Substitutions in a nanobody designed against an esterase

The target is pimeloyl-[acyl-carrier protein] methyl ester esterase from Enterobacterales.

Target sequence: MKNLYRYSCGEGKLDFVMLHGWGMNSNAWRYIINRFGSHFRLHLFDLPGYGFSQSEESFTLPEISETVLKKAPPQAIWLGWSMGGCIASEIALRYPERVLALITVCSSPCFVSQHQWPRISWQVLSCFEQKLEDHLQNTLEQFLLLQTLGTLNSQRDTTSLKSFLFSRPLPKKEVLKAGLKILRYTDMRDSLNAISVPFLRIYGKLDALVPCKIAELLDEAWPHTESVIMHQSAHVPFISHTDDFLEVILYFYQKYFSH

Starting nanobody, numbered sequentially along the chain: QVQLVESGGGLVQPGGSLRLSCVDSRSSSNRLLMNWYRQAPGKERELVAALFRSGRTDYADSVKGRFTISRDNAKNTVYLQMRDLKPEDTAVYYCNLLTFSSIPNAPWGQGTQVTVSS

In silico complex, binder last:
């Protein structure tokens, strides 16, 4: 990746790497960066092919992970939203020495499964794949709506997401399809139990894309990890419920890093 | 300026109960996170319980099932209800805020002594 976009800000000694989800860019963090940066040093990436990280090629999960890692600080807390959670998790598994803690936000170790597992509907994922061929922008706008659906301020927050997305170049169709392959085929349910650093999993109760039922299943399977269900949020708690989201992060930080 | 006052400590026998209170001398509807901490002699201060603005709670493993944190917004007071007290719960107990706008956190109060002894 020739020109990976990374924006670094903040005054803290502890580094956070922040990875956005499918179809988005690092503007998604707009509402938290000032407050978050008052305590931490932030590194916001546009993932390969997204936003200002435009590319003619698409990327696999390992390729994205390697590309981001080369521009990340030597050690950091890794925070991944949705598909960004897959990337952060991949890095934590392959390069544990680079990871002080793992935080996933509205993410899953297995987004799609044919077995008894809380998942994105096969029909929903297939519908997005088909619509990308003919109606890329409209498909992205529909995906943004799904991220806020059911919350009190769904319309306001969808408008914010649209503004964040369209203020930067849109990803190409092939990049978006490669991202859907990552969501479709990634399964880390067994491997992530081996993570030995602090691992926080944040879910939205109303999330239509990542069912919060996953939290209880993974609490049992991964007893060393922590989960938080934000009961009024859906897929974007850092936009819809910024203060509550920041409280969760600050408490986690205090528990493991403030003595 | 935020000023937190702890009270409700005392001497109690093992298995007993106490309820600690934390009063914010300034009325603040914007408290984001209220925590209880404790410090035993010669030990580091440790987090005991947390109460989030959302109403969510969390507890140290050593006190889960025995301690309950709660809030009375009308009285601007946060409580720590302690049950089935053990000698290892002996400490000075403090409350404090944890917010991004409080850098550093609010000054520590004097705390309230809890002593569990037969």

All structures and binding effects described here are computer predictions, not measurements.

Does L32Y/R56Y/T99V/F100R leave predicted binding unchanged? These substitutions span all three binding loops (CDRs) of the starting nanobody, which has no reliable modelled pose and so no contacts to assign. No, predicted binding goes down. The mutant also lacks a reliable pose, leaving no structural explanation, and the start remains the running best.

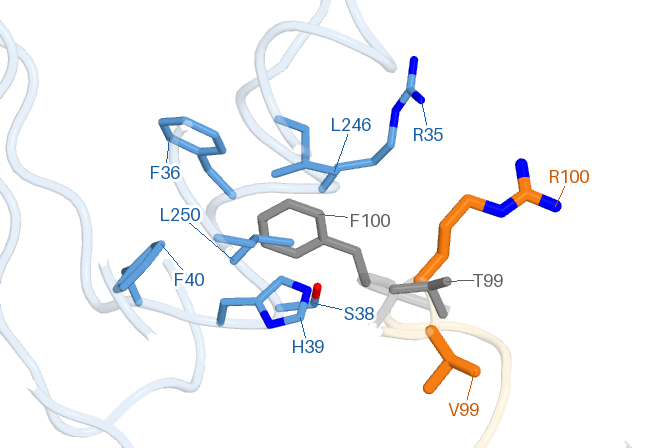
F100R and T99V near target R35, F36, H39 and L250, with old side chains gray, new ones orange and target residues blue. Here and below, any dashes link polar atoms that lie close in one sampled model; some don't hold up in repeat predictions, and the text doesn't count them.

Is L33K/L98T likely to hurt the interaction with the target? It replaces leucines in CDR1 and CDR3, neither with a known partner, by a charged and a polar residue. Yes, it likely hurts, and the mutant is dropped. Losing hydrophobic surface may be the cost, but there is still no dependable pose to check this against.

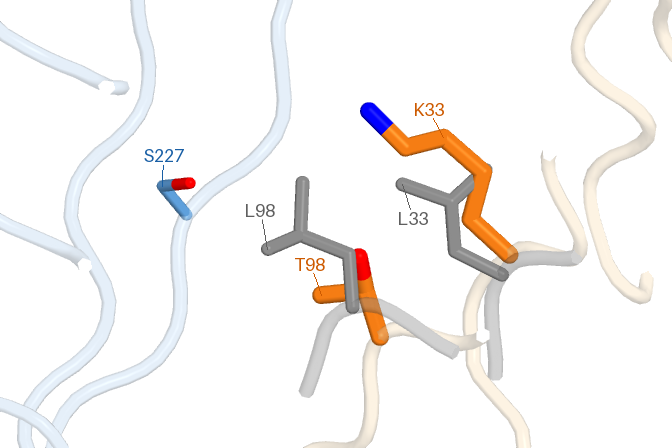
L98T and L33K near target S227, with the old binder laid onto the new pose.

Weaker or stronger: the binder with F52M? This trades an aromatic ring in CDR2, whose contacts are unknown, for a flexible hydrophobic chain. Weaker, by prediction. The methionine's position on the target is just as uncertain, so contacts cannot say why, and F52 stays.

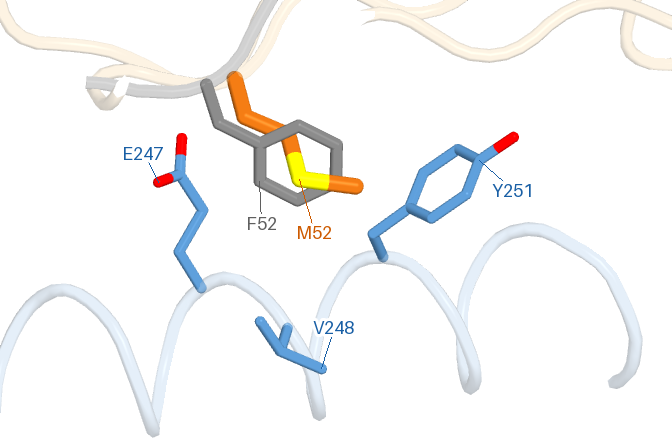
F52M with target E247, V248 and Y251.

Good or bad for binding: R31N/P104R? It removes an arginine from CDR1 and puts one in place of a CDR3 proline, again with no established contacts to lose. Good, the prediction says, and this mutant becomes the running best. The nanobody now has a credible pose, mainly along the target helix spanning D243 to K255. Its N31 only grazes target E247 and its R104 has no lasting partner, so direct contacts do not explain the gain. A change in loop shape on losing the proline is one possibility.

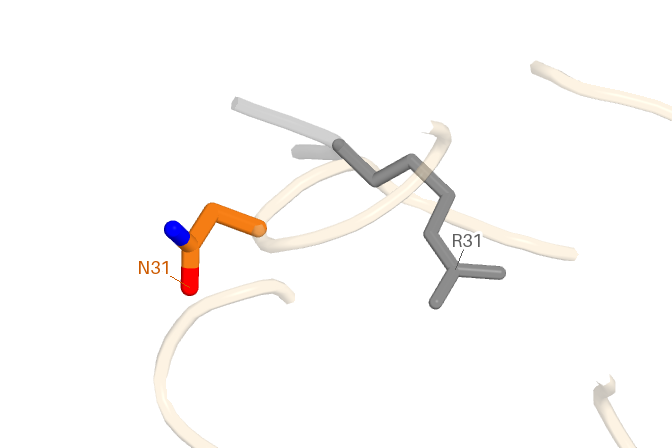
R31N, with no target residue close enough to be drawn.

If F52T/L98A were the only difference from the running best, would binding remain the same? The binder's F52 rests against target E247 and Y251, and its L98 against target L250 and Q254. No, it is predicted to fall sharply. The mutant has no trustworthy pose and is discarded. Shrinking both side chains may remove too much packing in this setting, though neither can be blamed alone.

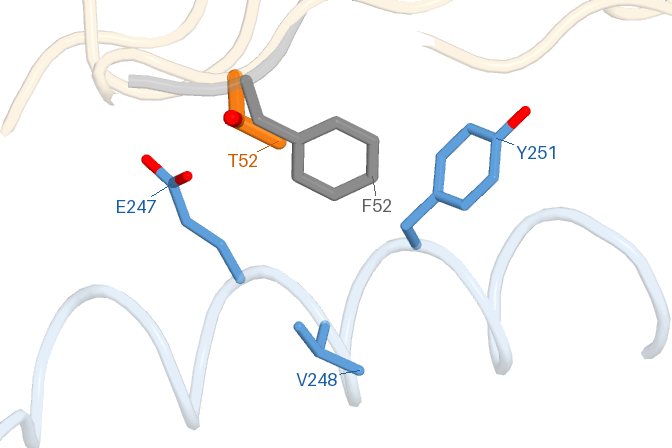
F52T with target E247, V248 and Y251, the mutant laid onto the earlier design's pose.

After R53S/L98A, does predicted binding go down? L98A is now paired with a substitution in CDR2, where R53 lies against target D243 and E247, forms a salt bridge with D244 and hydrogen bonds to E247 through its backbone. No, it stays about level, and the running best is unchanged. S53 keeps the backbone bond and adds another hydrogen bond to E247, A98 still touches target L250, and binder I103 now reaches L250 too. Lost elsewhere are the hydrogen bond from binder Y37 to target Q254 and the salt bridge from binder D58 to target K255. The gains and losses appear to cancel.

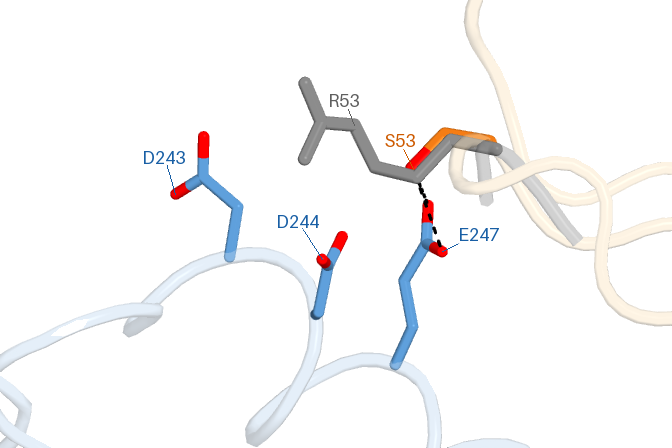
R53S with target D243, D244 and E247.

Does L33N/S54N/F100I/I103T leave binding unchanged? Binder L33 sits on target E247 and Y251, S54 has no regular partner, and I103 leans on target H39. Binder F100 nestles among target R35, F36, H39, L246 and L250, with its backbone hydrogen bonded to S38. No, predicted binding drops steeply, no clear pose remains, and the mutant is set aside. Two hydrophobic contact residues turn polar while a well-surrounded ring disappears, and any of these could contribute.

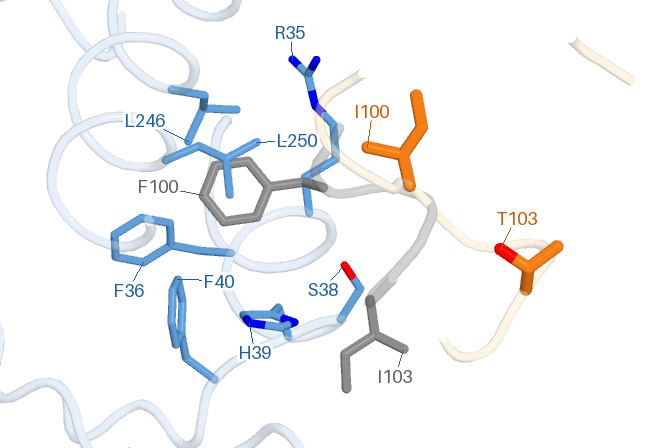
F100I and I103T with target F36, H39, L246 and L250, the mutant laid onto the earlier design's pose.

Is L33Y likely to harm the interaction? It puts a larger, aromatic side chain where the CDR1 leucine meets target E247 and Y251. Yes, it is expected to, so L33 stays. The tyrosine touches the same two residues, while binder R53 gains a salt bridge to target E247 and binder I103 gains contact with target L250. These contacts do not account for the decline, though leucine may simply fit the space better.

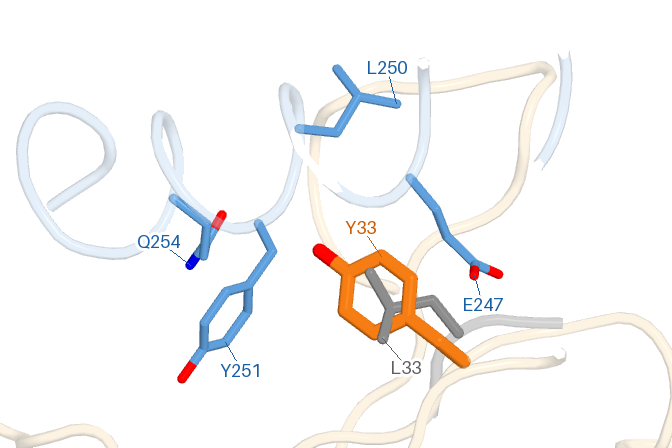
L33Y with target E247, L250, Y251 and Q254.

Weaker or stronger: the binder with F52T/D58M? Both positions are in CDR2. F52 contacts target E247 and Y251, while D58 lies against Y251, hydrogen bonds to it and forms a salt bridge with target K255. Weaker in the prediction, so the pair is not kept. T52 touches only E247, and M58 keeps the packing on Y251 without either polar link. Binder S54 and R56 gain polar contacts with target D244, and R56 also bonds to the backbone of target I229. However, binder L33 comes away from E247 and Y251, and R53 loses its salt bridge to D244. Looser packing around Y251 may outweigh the new bonds.

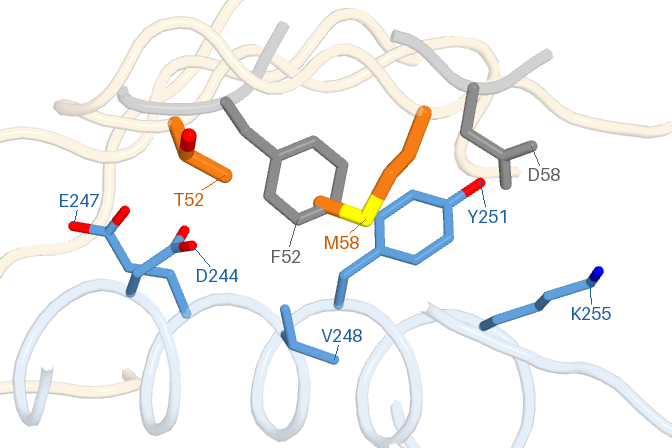
D58M and F52T with target D244, E247, V248, Y251 and K255.

Good or bad for binding: N31R/L32F/D58M/L98A? Binder N31 and L32 each just brush target E247, D58 holds target Y251 and K255, and L98 covers target L250 and Q254. Good, according to the prediction, and all four substitutions enter the running best. The restored R31 and the new F32 make no consistent contact, M58 lies against target V228 and Y251, and A98 retains L250. Binder L33 shifts from target E247 to L250, F52 adds target V248, R53 moves its salt bridge from D244 to E247, and Y37 loses its bond to Q254. More hydrophobic packing may be the benefit, but no single substitution can take the credit.

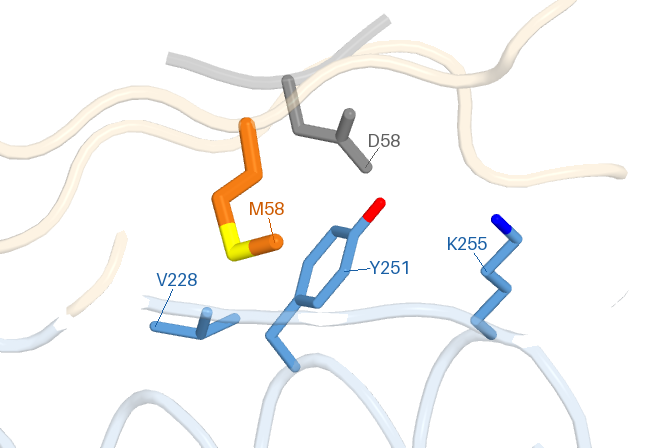
D58M with target V228, Y251 and K255.

If N35D/R53L were the only difference from the running best, would binding remain the same? Binder N35, in CDR1, hydrogen bonds to target Q254. Binder R53 forms salt bridges with target D243 and E247 and a backbone bond to E247, although it sits near the like charge of target R35. No, a large decrease is predicted, the pose becomes uncertain, and the mutant is rejected. Both substitutions make the binder more negative against a helix rich in acids, a plausible cause. Since serine was tolerated at 53 earlier, that site may need a polar side chain more than arginine specifically.

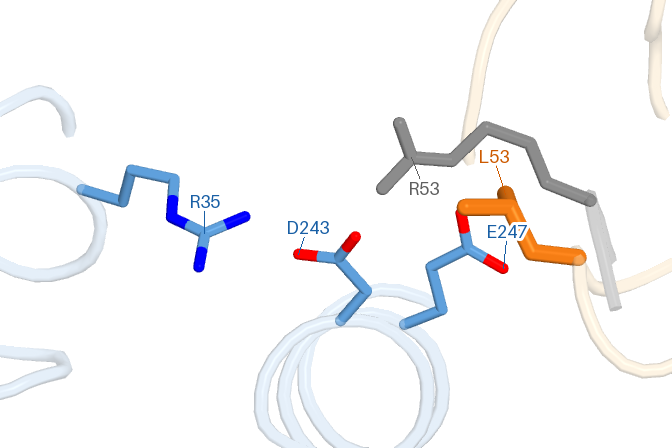
R53L with target R35, D243 and E247, the mutant laid onto the earlier design's pose.

With F52T alone, does predicted binding go down? In the running best, the F52 ring lies across target E247, V248 and Y251. No, it rises substantially instead, and this mutant is the new running best. T52 keeps contact with E247 and hydrogen bonds to target D244. Binder L33 regains E247, framework L47 reaches target K255 and R56 reaches target M230, while F100 gives up its contact with target R35 and its backbone bond to S38. A small hydroxyl side chain suits an acidic neighbor and may let the loops settle closer. Yet F52T was part of two poorer mutants, one with L98A and one with D58M. Its benefit seems to depend on the background, which now includes both of those along with R31 and F32.

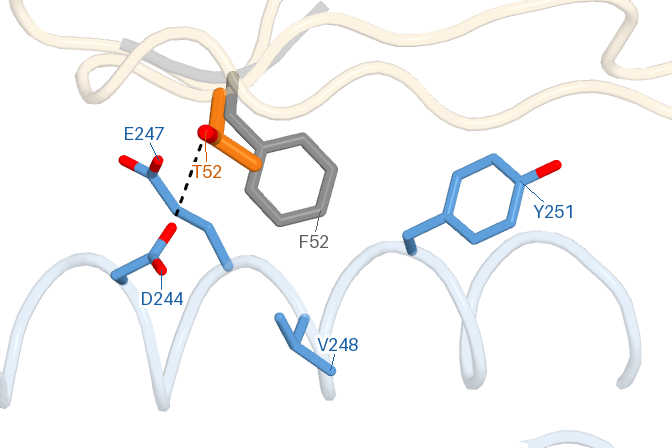
F52T with target D244, E247, V248 and Y251.

Does F32V/L33T/Y59F/F100I leave binding unchanged? Binder F32 skims target E247, L33 presses on E247, L250 and Y251, and the backbone of Y59 in CDR2 hydrogen bonds to Y251. Binder F100 is surrounded by target F36, H39, F40, L246, I249 and L250. No, predicted binding falls a long way, no convincing pose is found, and the running best stands. Y59F need not disturb a backbone bond, so the smaller side chains at 33 and 100 are the likelier causes, although neither is isolated here.

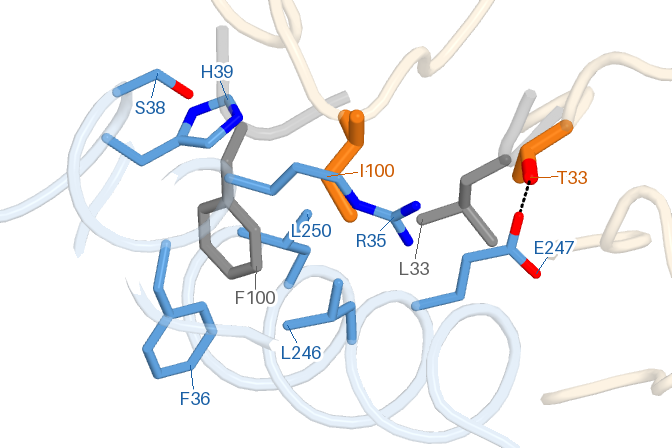
F100I and L33T with target F36, H39, L246, E247 and L250.

Is S28I/T52F/M58D/A98Y likely to hurt the interaction? Binder S28, in CDR1, has no stable contact. T52 bonds to target D244 and touches E247, M58 rests on target Y251, and A98 is only just within reach of target L250 and Q254. Yes, it is expected to hurt badly, and the mutant, which has no well-defined pose, is not kept. It reverses the helpful F52T, returns a charge to position 58 and puts a bulky ring where alanine already meets the helix. Lost bonding and crowding could both play a part.

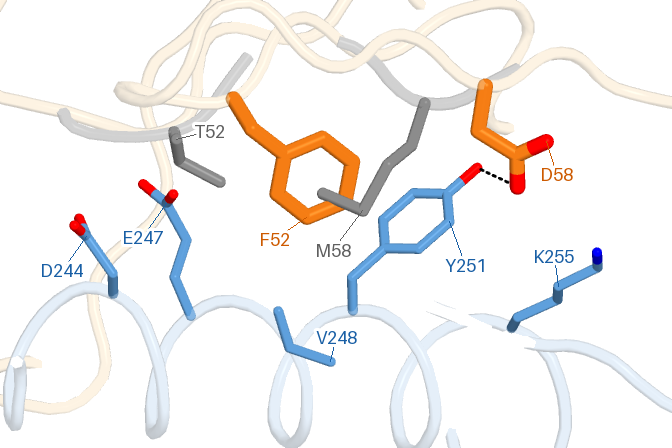
M58D and T52F with target D244, E247, V248, Y251 and K255.

The best design overall carries L32F/F52T/D58M/L98A/P104R. It is predicted to bind far better than the start, and its modelled interface is well defined.

Final sequence: QVQLVESGGGLVQPGGSLRLSCVDSRSSSNRFLMNWYRQAPGKERELVAALTRSGRTMYADSVKGRFTISRDNAKNTVYLQMRDLKPEDTAVYYCNLATFSSIRNAPWGQGTQVTVSS

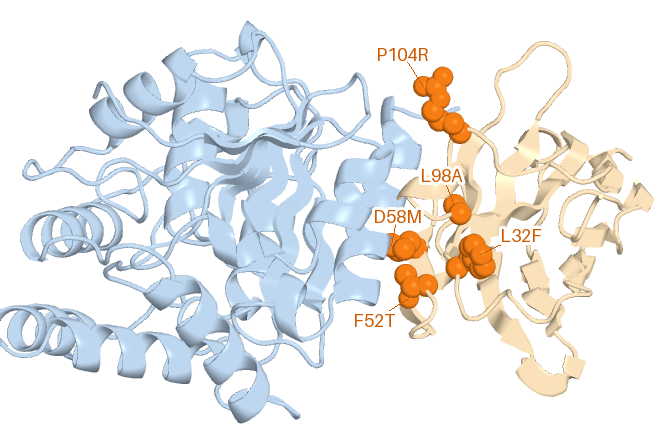
The final complex, with the target pale blue, the binder pale orange and side chains that differ from the start as orange spheres.

The predictions favor a binder that covers the target's D243 to K255 helix and the neighboring patch around F36 and H39. At the acidic end, they favor hydrogen bond donors and positive charge: binder T52, S54 and R56 engage target D244, and R53 pairs with target D243 and E247. Around target L250 and Y251, they favor modest hydrophobic side chains, supplied by binder L33, L47, A50 and M58, with a small alanine at 98 and N35 bonding to target Q254. The largely hydrophobic site formed by target F36, H39, F40, L246, I249 and L250 appears to suit the ring of binder F100, with I103 beside it and R104 against H39.

The predictions argue against tyrosine at binder position 33 and, once the surrounding substitutions are in place, phenylalanine at 52. Less certainly, because these came only in combinations, they discourage polar residues at 33 and 103, replacing F100, bulk at 98, and making the binder more negative opposite the acidic helix. As F52T shows, a substitution that fares poorly in one background can be favored in another.